User: The target is the toxin ParE4 from Brevundimonas: MTRLRLSEDAEADLRLIFWQGLEMFGARQTETYISGLEDQLQQLLLFPDTGRLHTDIQPPVRVQPYGAHVIIYEHIDDIVAVLRIRSAREDWTASPLGSDWP

The starting minibinder is: QPFYDEENGRYTLSQRDLSFFFRMLFPFMTRPLSKEEKEELVLKEAKRYGVSEENIEGVYRLVLRAARR

In silico complex, binder last:
């Protein structure tokens, strides 16, 4: 069965999404948003090739939009490896795996 | 195939493990739980979600890491 792996960067992204949501919108809206993010991750475990494959980016990654974010991941064997959860408003196509900010 | 990759500090989560992870994340982020309260909640919810005994501690550590301020 397909399993999920979170990179350390994706864990940090999730933490930031949570704290920013709490600060800006409060616990109820943040809980709803994060629950939807989980639902999207569960859907990717069922249908791992749903995200559009970006072969013009090296290394190639799959991208699945969710709300104000995009889930950047790989599907390798029976693993959905989530690499980043980036803001949809960023230019993540220029630096999908990294941050330009110190 | 391994649940925890010690060299890279990465966990490989089943659907059940992932549900358990997200279930624990919110209270760990939002409630001032003691270590004992966290452990009690983890054991209670792990049983409810049917997480294997060998995975409980790993997912708990992952939640602690993800919820770290």
């Amino acid at each position: 069965m397909t399993r999920l792996r979170l990179s350390e960067d994706a864990e940090a992204d999730l933490r930031l999404i949570f704290w920013q949501g709490l600060e800006m919108f409060g616990a109820r809206q943040t809980e709803t948003y994060i629950s939807g993010l989980e639902d999207q991750l569960q859907q990717l475990l069922l249908f791992p090739d749903t995200g559009r494959l970006h072969t013009d980016i090296q290394p190639p990654v799959r991208v699945q939009p969710y709300g104000a974010h995009v889930i950047i991941y790989e599907h390798i064997d029976d693993i959905v490896a989530v690499l980043r959860i980036r803001s949809a408003r960023e230019d993540w196509t220029a630096s999908p795996l990294g941050s330009d900010w110190p | 195939q391994p649940f925890y990759d010690e060299e890279n500090g990465r966990y490989t989560l089943s659907q059940r493990d992932l549900s358990f992870f997200f279930r624990m994340l919110f209270p760990f982020m939002t409630r001032p739980l003691s270590k004992e309260e966290k452990e009690e909640l983890v054991l209670k919810e792990a049983k409810r979600y049917g997480v294997s005994e060998e995975n409980i501690e790993g997912v708990y550590r992952l939640v602690l890491r993800a919820a770290r301020r």

Reply: All structures and binding outcomes here come from computational predictions, not measurements.

User: What happens in the first round, with the binder mutations Phe22→Ile and Arg65→Lys?

Reply: Predicted binding is much weaker. In the starting design, Phe22 on the first helix rests against the target's Leu14, Ile34, Glu38 and Leu41, while Arg65 on the third forms a salt bridge with target Glu11. The variant cannot be placed reliably, and either mutation could be responsible.

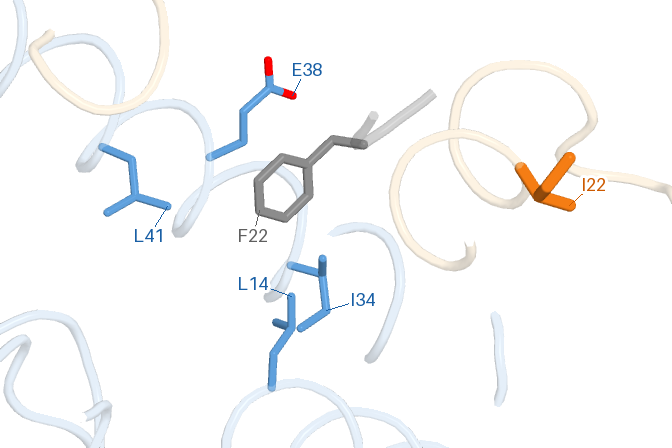
Phe22→Ile, overlaid on the earlier pose near Leu14, Ile34, Glu38 and Leu41, with the old side chain gray, the new one orange and target residues blue. These views use one predicted model apiece and draw its polar contacts as dashes; the text counts only contacts that most of the models share.

User: And Phe22→Val alone?

Reply: This also gives much weaker predicted binding, with no trustworthy pose. Valine is hydrophobic but short, so it probably cannot fill the largely nonpolar patch that the ring covers.

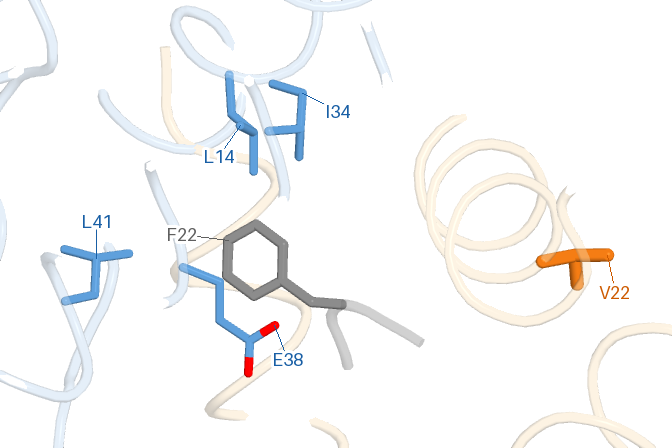
Phe22→Val on the earlier pose, beside target Leu14, Ile34, Glu38 and Leu41.

User: What about Phe22→Val together with Tyr11→Asp?

Reply: Predicted binding is again far weaker than at the start. The binder shifts, and Val22 keeps only the contact with target Glu38. Loop position 11 merely grazes the target's strand as either residue, and aspartate does not make up for the missing ring.

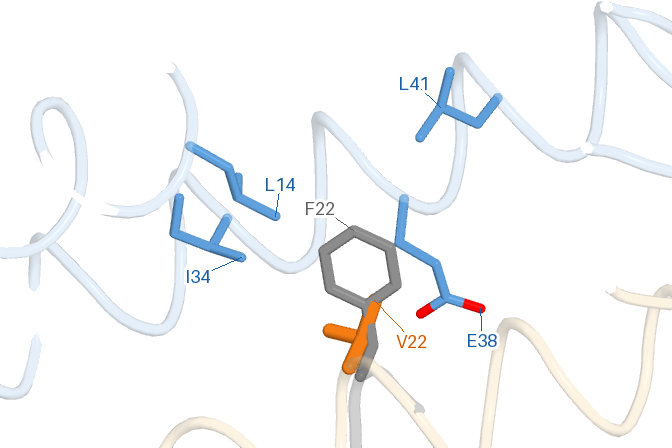
Phe22→Val with target Leu14, Ile34, Glu38 and Leu41.

User: How does Asp17→Glu fare?

Reply: Predicted binding is stronger, and this becomes the current lead. Asp17, on the first helix, has no lasting contact with the target, whereas Glu17 forms a salt bridge with target Arg3. The extra methylene seems to bring the negative charge within reach.

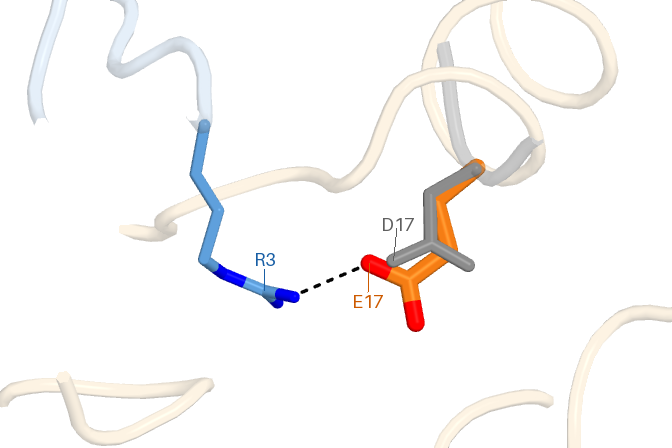
Asp17→Glu beside target Arg3.

User: Next is Ala66→Arg.

Reply: The model predicts much weaker binding than for the current lead. Ala66, on the third helix, hydrogen-bonds through its backbone to target Arg15. That bond disappears, as do those from the binder's Arg65 and Arg68, and Arg65 now sits near Arg15's like charge. Added bulk and positive charge plausibly dislodge this end of the binder.

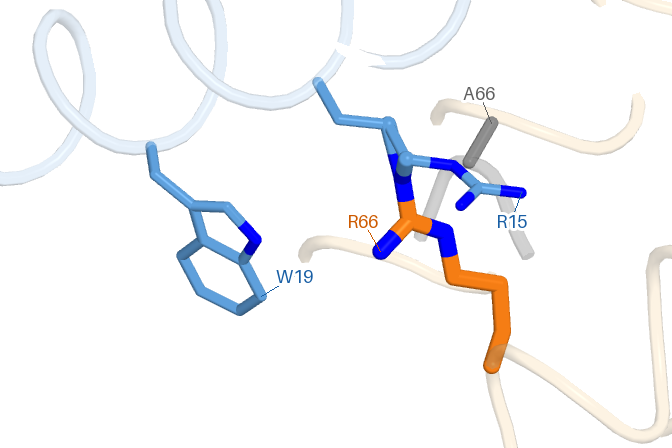
Ala66→Arg near target Arg15 and Trp19, with the old binder overlaid on the new pose.

User: What do Leu18→Tyr and Phe26→Lys do?

Reply: They leave predicted binding much weaker. On the first helix, Tyr18 extends leucine's contacts with target Leu4 and Gln42 to Glu38, Leu41 and Leu45. Lys26 stays against target Phe18, giving up Ala27 and Glu31 for a hydrogen bond to Ser35. However, the binder's Gln15 and Ser19 lose hydrogen bonds to target Gln42 and Glu38, respectively. Tyrosine may crowd its neighbors, though this round cannot separate the mutations.

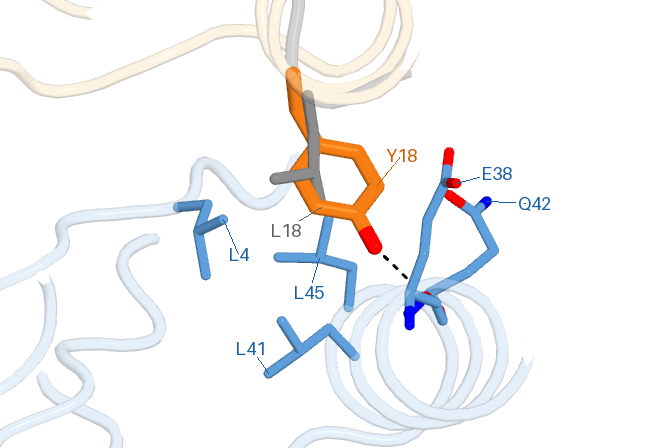
Leu18→Tyr among target Leu4, Glu38, Leu41, Gln42 and Leu45.

User: And Phe22→Ala with Leu62→Ile?

Reply: Binding is predicted to be far weaker, and no dependable pose emerges. Leu62, on the third helix, only brushes target Glu11 in the current lead, so losing the Phe22 ring is the likelier cause.

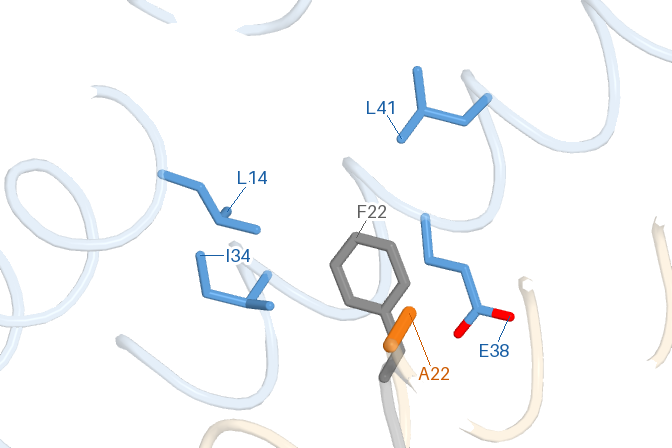
Phe22→Ala on the earlier pose, near target Leu14, Ile34, Glu38 and Leu41.

User: What comes of Glu17→Asp plus Leu62→Val?

Reply: The pair makes predicted binding much weaker. The salt bridge to target Arg3 is lost, and the binder docks differently, with Val62 against target Phe18, Ala27 and Glu31. Returning to aspartate undoes the earlier gain, but valine may contribute too.

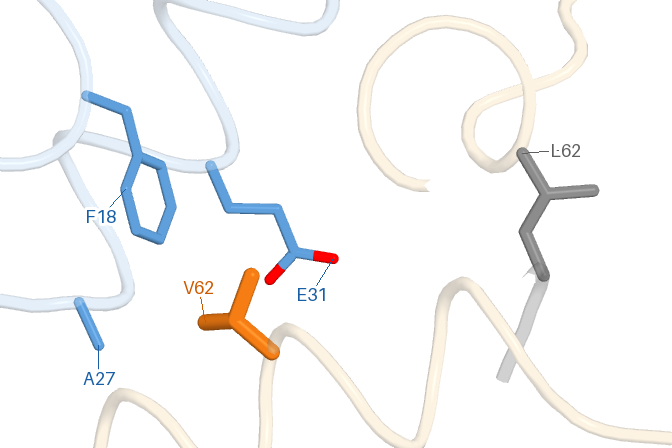
Leu62→Val by target Phe18, Ala27 and Glu31, with the old binder overlaid on the new pose.

User: How about Glu17→Gln?

Reply: Here too, predicted binding is much weaker. Gln17 makes no steady contact with target Arg3, and the binder adopts another pose. Glutamine has glutamate's length without its charge, which suggests that this position needs both.

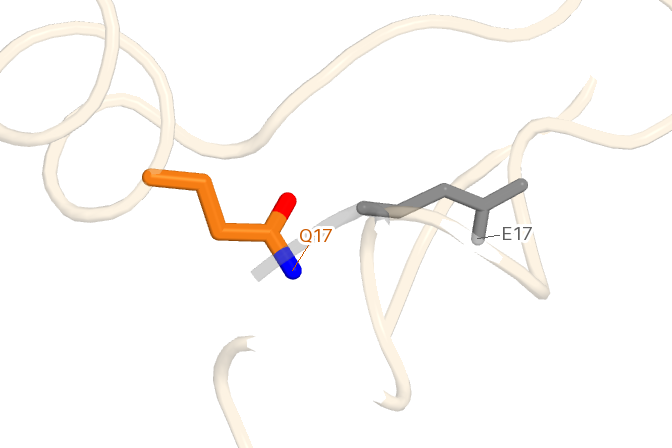
Glu17→Gln with the old binder overlaid on the new pose and no target residue close enough to draw.

User: What does Phe22→Lys do?

Reply: Much weaker binding is predicted. The binder sits differently, and Lys22 keeps none of the ring's contacts. Lysine could in principle pair with target Glu38, but a charged, flexible chain seems a poor match for the surrounding leucines and isoleucine.

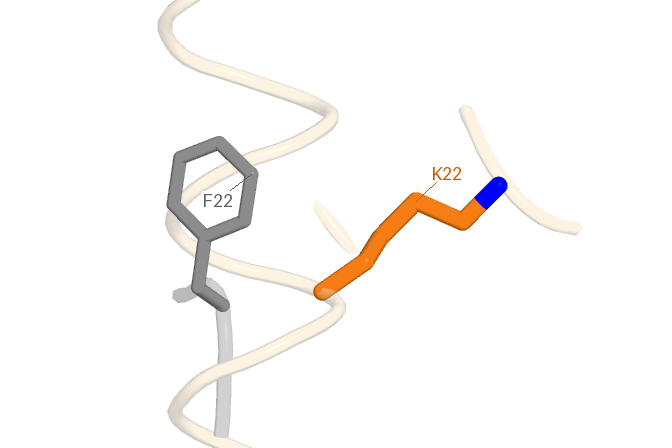
Phe22→Lys with the old binder overlaid on the new pose and no target residue near enough to show.

User: Now Thr12→Tyr and Ser14→Asn?

Reply: Predicted binding comes out stronger, so both join Glu17 in the current lead. In the loop before the first helix, Tyr12 keeps threonine's backbone hydrogen bond and contact with target Arg3, and also lies against Arg5 and Ile79. Asn14 only skims target Arg3 and Leu45. The ring's broader coverage is the likelier explanation, although neither mutation is tested alone.

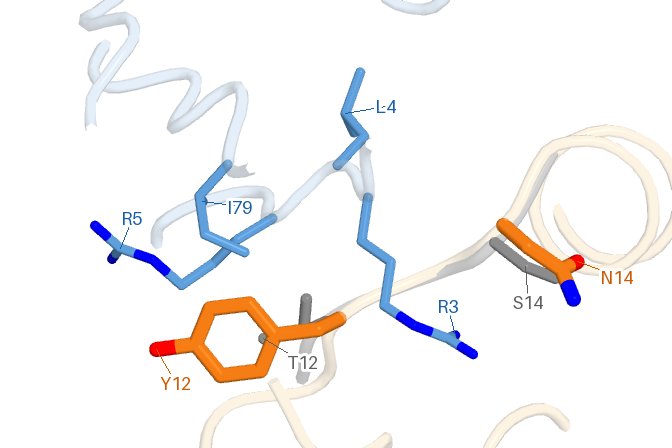
Thr12→Tyr and Ser14→Asn by target Arg3, Leu4, Arg5 and Ile79.

User: What about Phe26→Lys with Ala66→Val?

Reply: The result is stronger predicted binding, and both are carried forward. Lys26 lies along target Phe18 and Glu31, as phenylalanine does, and hydrogen-bonds to Ser35. Val66 keeps the backbone bond to target Arg15 and adds contact with Glu11 and Leu14. The binder's Tyr12 and Thr30 gain hydrogen bonds to target Arg5 and Glu31, respectively, while its Ser19 loses one to Glu38. The credit cannot be divided, but Lys26's presence here points toward Tyr18 as the problem in their earlier pairing.

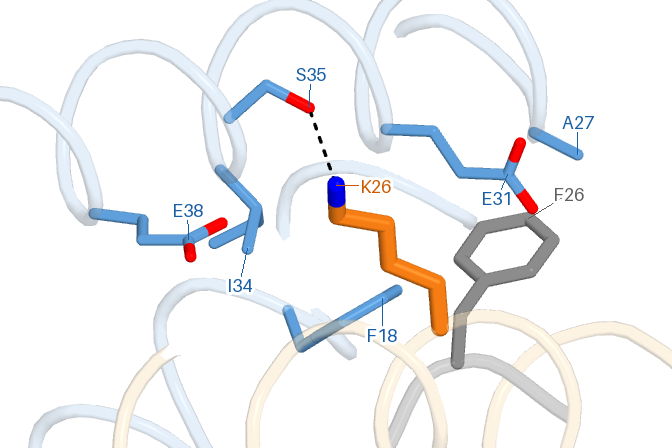
Phe26→Lys among target Phe18, Glu31 and Ser35.

User: And Leu25→Phe with Val66→Glu?

Reply: Predicted binding is far weaker than the current lead's. Phe25, on the first helix, retains leucine's contacts with target Leu14 and Phe18 and reaches Arg15, but Glu66 loses all of valine's. The binder's Lys26 also trades its bond to target Ser35 for a salt bridge with Glu31. Glutamate may be unwelcome near target Glu11 and Leu14, though Phe25 could share the blame.

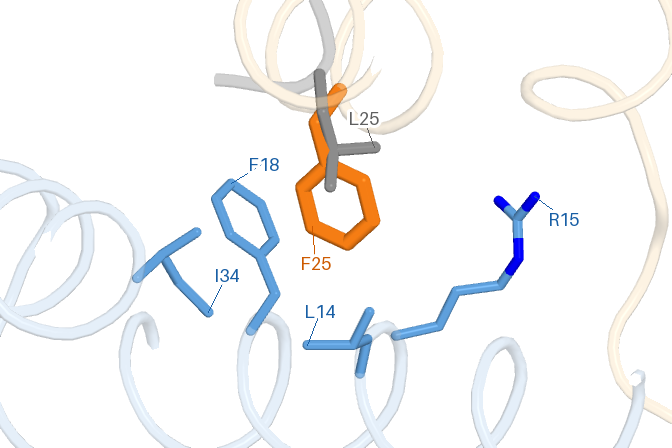
Leu25→Phe beside target Leu14, Arg15 and Phe18.

User: How do Glu17→Ile and Phe22→Leu fare?

Reply: They yield much weaker predicted binding and no credible placement. Isoleucine cannot form the salt bridge to target Arg3, and leucine lacks phenylalanine's broad, flat face. Either loss might suffice.

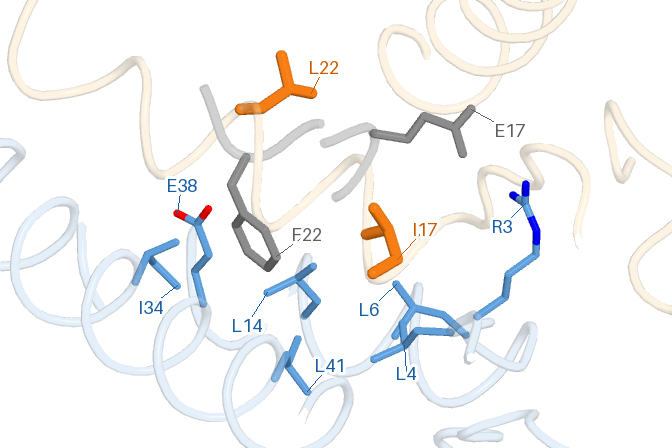
Phe22→Leu and Glu17→Ile on the earlier pose, near target Arg3, Leu14, Ile34 and Leu41.

User: What happens with Tyr12→Trp and Leu25→Ile?

Reply: Predicted binding is weaker. Trp12 still covers target Arg3, Arg5 and Ile79, but without the hydrogen bond to Arg5, and the binder's Gln1 loses touch with Ile79. Ile25 keeps target Phe18 but not Leu14. A bulkier ring or a poorer fit from isoleucine's branching could each account for it.

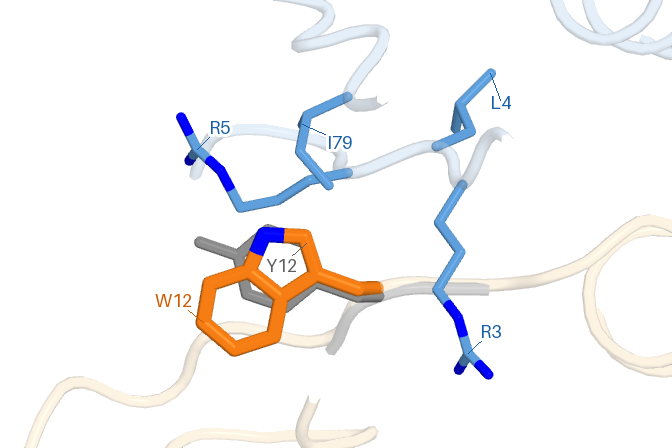
Tyr12→Trp by target Arg3, Arg5 and Ile79.

User: And Phe21→Gln with Lys26→Asn?

Reply: The prediction is for much weaker binding. Phe21, on the first helix, nestles against target Leu6 and Leu14, whereas Gln21 scarcely reaches Leu6. Asn26 hydrogen-bonds to target Glu31 instead of Ser35, and the binder's Thr30 loses its own bond to Glu31. Removing hydrophobic contact at position 21 probably matters, though it is not isolated.

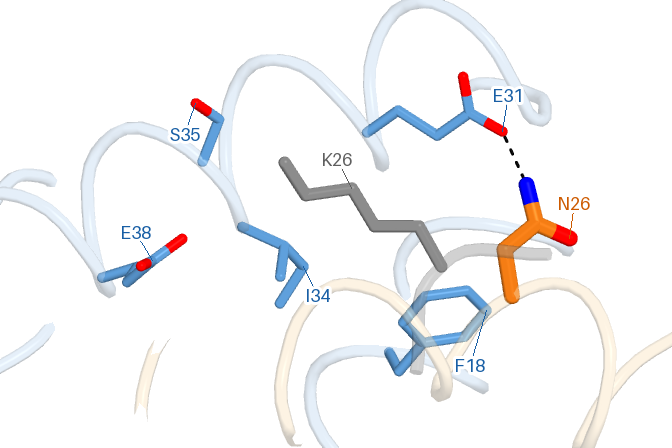
Lys26→Asn among target Phe18, Glu31 and Ser35.

User: What about Arg10→Lys and Leu18→Pro?

Reply: Predicted binding is far weaker, and the pose is unresolved. Lysine keeps the positive charge that loop residue Arg10 places near target Arg5. Proline is the more likely culprit, since it tends to disrupt helices and removes the leucine resting on target Leu4, Leu41 and Gln42.

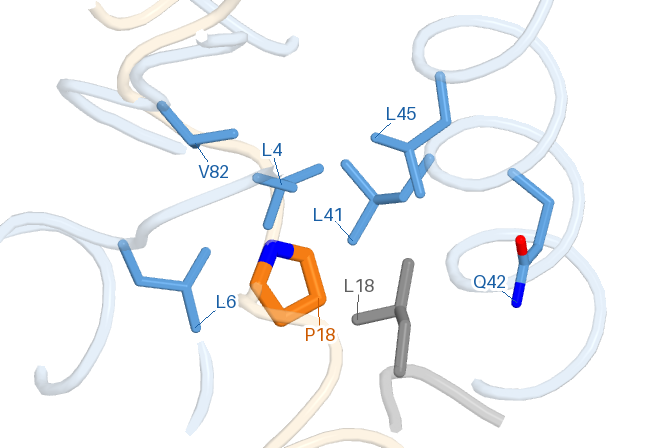
Leu18→Pro on the earlier pose, near target Leu4, Leu41 and Gln42.

User: How do Tyr12→Phe and Arg68→Lys compare?

Reply: Predicted binding is essentially unchanged, and the current lead stays. Phe12 keeps tyrosine's contacts except the hydrogen bond to target Arg5, suggesting that the ring matters more than the hydroxyl. In the tail, Lys68 preserves the bond to target Arg15, which uses the backbone.

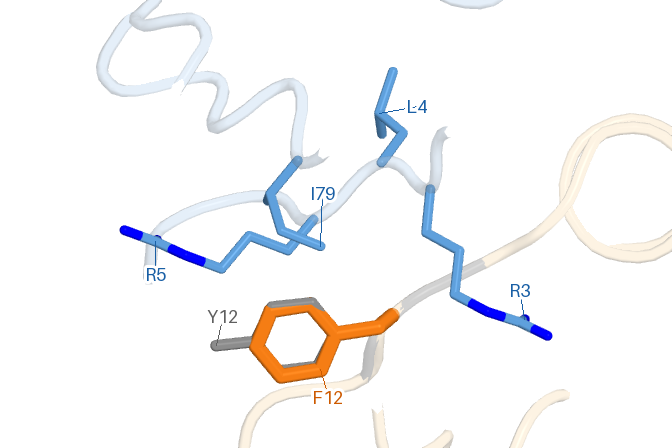
Tyr12→Phe by target Arg3, Arg5 and Ile79.

User: Which design is best overall, and what does this target want?

Reply: The best carries Thr12→Tyr, Ser14→Asn, Asp17→Glu, Phe26→Lys and Ala66→Val. Its predicted binding is much stronger than the starting design's, and its interface is confidently modelled.

Its sequence is: QPFYDEENGRYYLNQRELSFFFRMLKPFMTRPLSKEEKEELVLKEAKRYGVSEENIEGVYRLVLRVARR

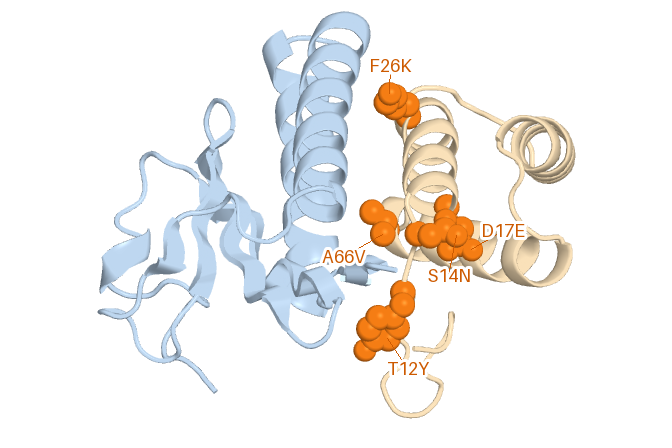
The whole final complex, with the target pale blue, the binder pale orange and the changed side chains as orange spheres.

The predictions favor a hydrophobic face on the binder's first helix, centered on Phe22 against target Leu14, Ile34 and Leu41. Every variant replacing that ring fares far worse. Leu18, Phe21 and Leu25 also look worth keeping, although they are only changed in pairs of mutations.

Around that face, the predictions favor glutamate at position 17, long enough and charged to pair with target Arg3, and tyrosine or phenylalanine at position 12, over target Arg3, Arg5 and Ile79. Lys26 reaching target Ser35 does well together with a small nonpolar Val66 beside target Glu11 and Leu14, where the binder's end holds Arg15 through backbone hydrogen bonds.

They argue against smaller or charged residues at position 22, shorter or neutral ones at 17, charge at 66 and, less certainly, tyrosine or proline at 18.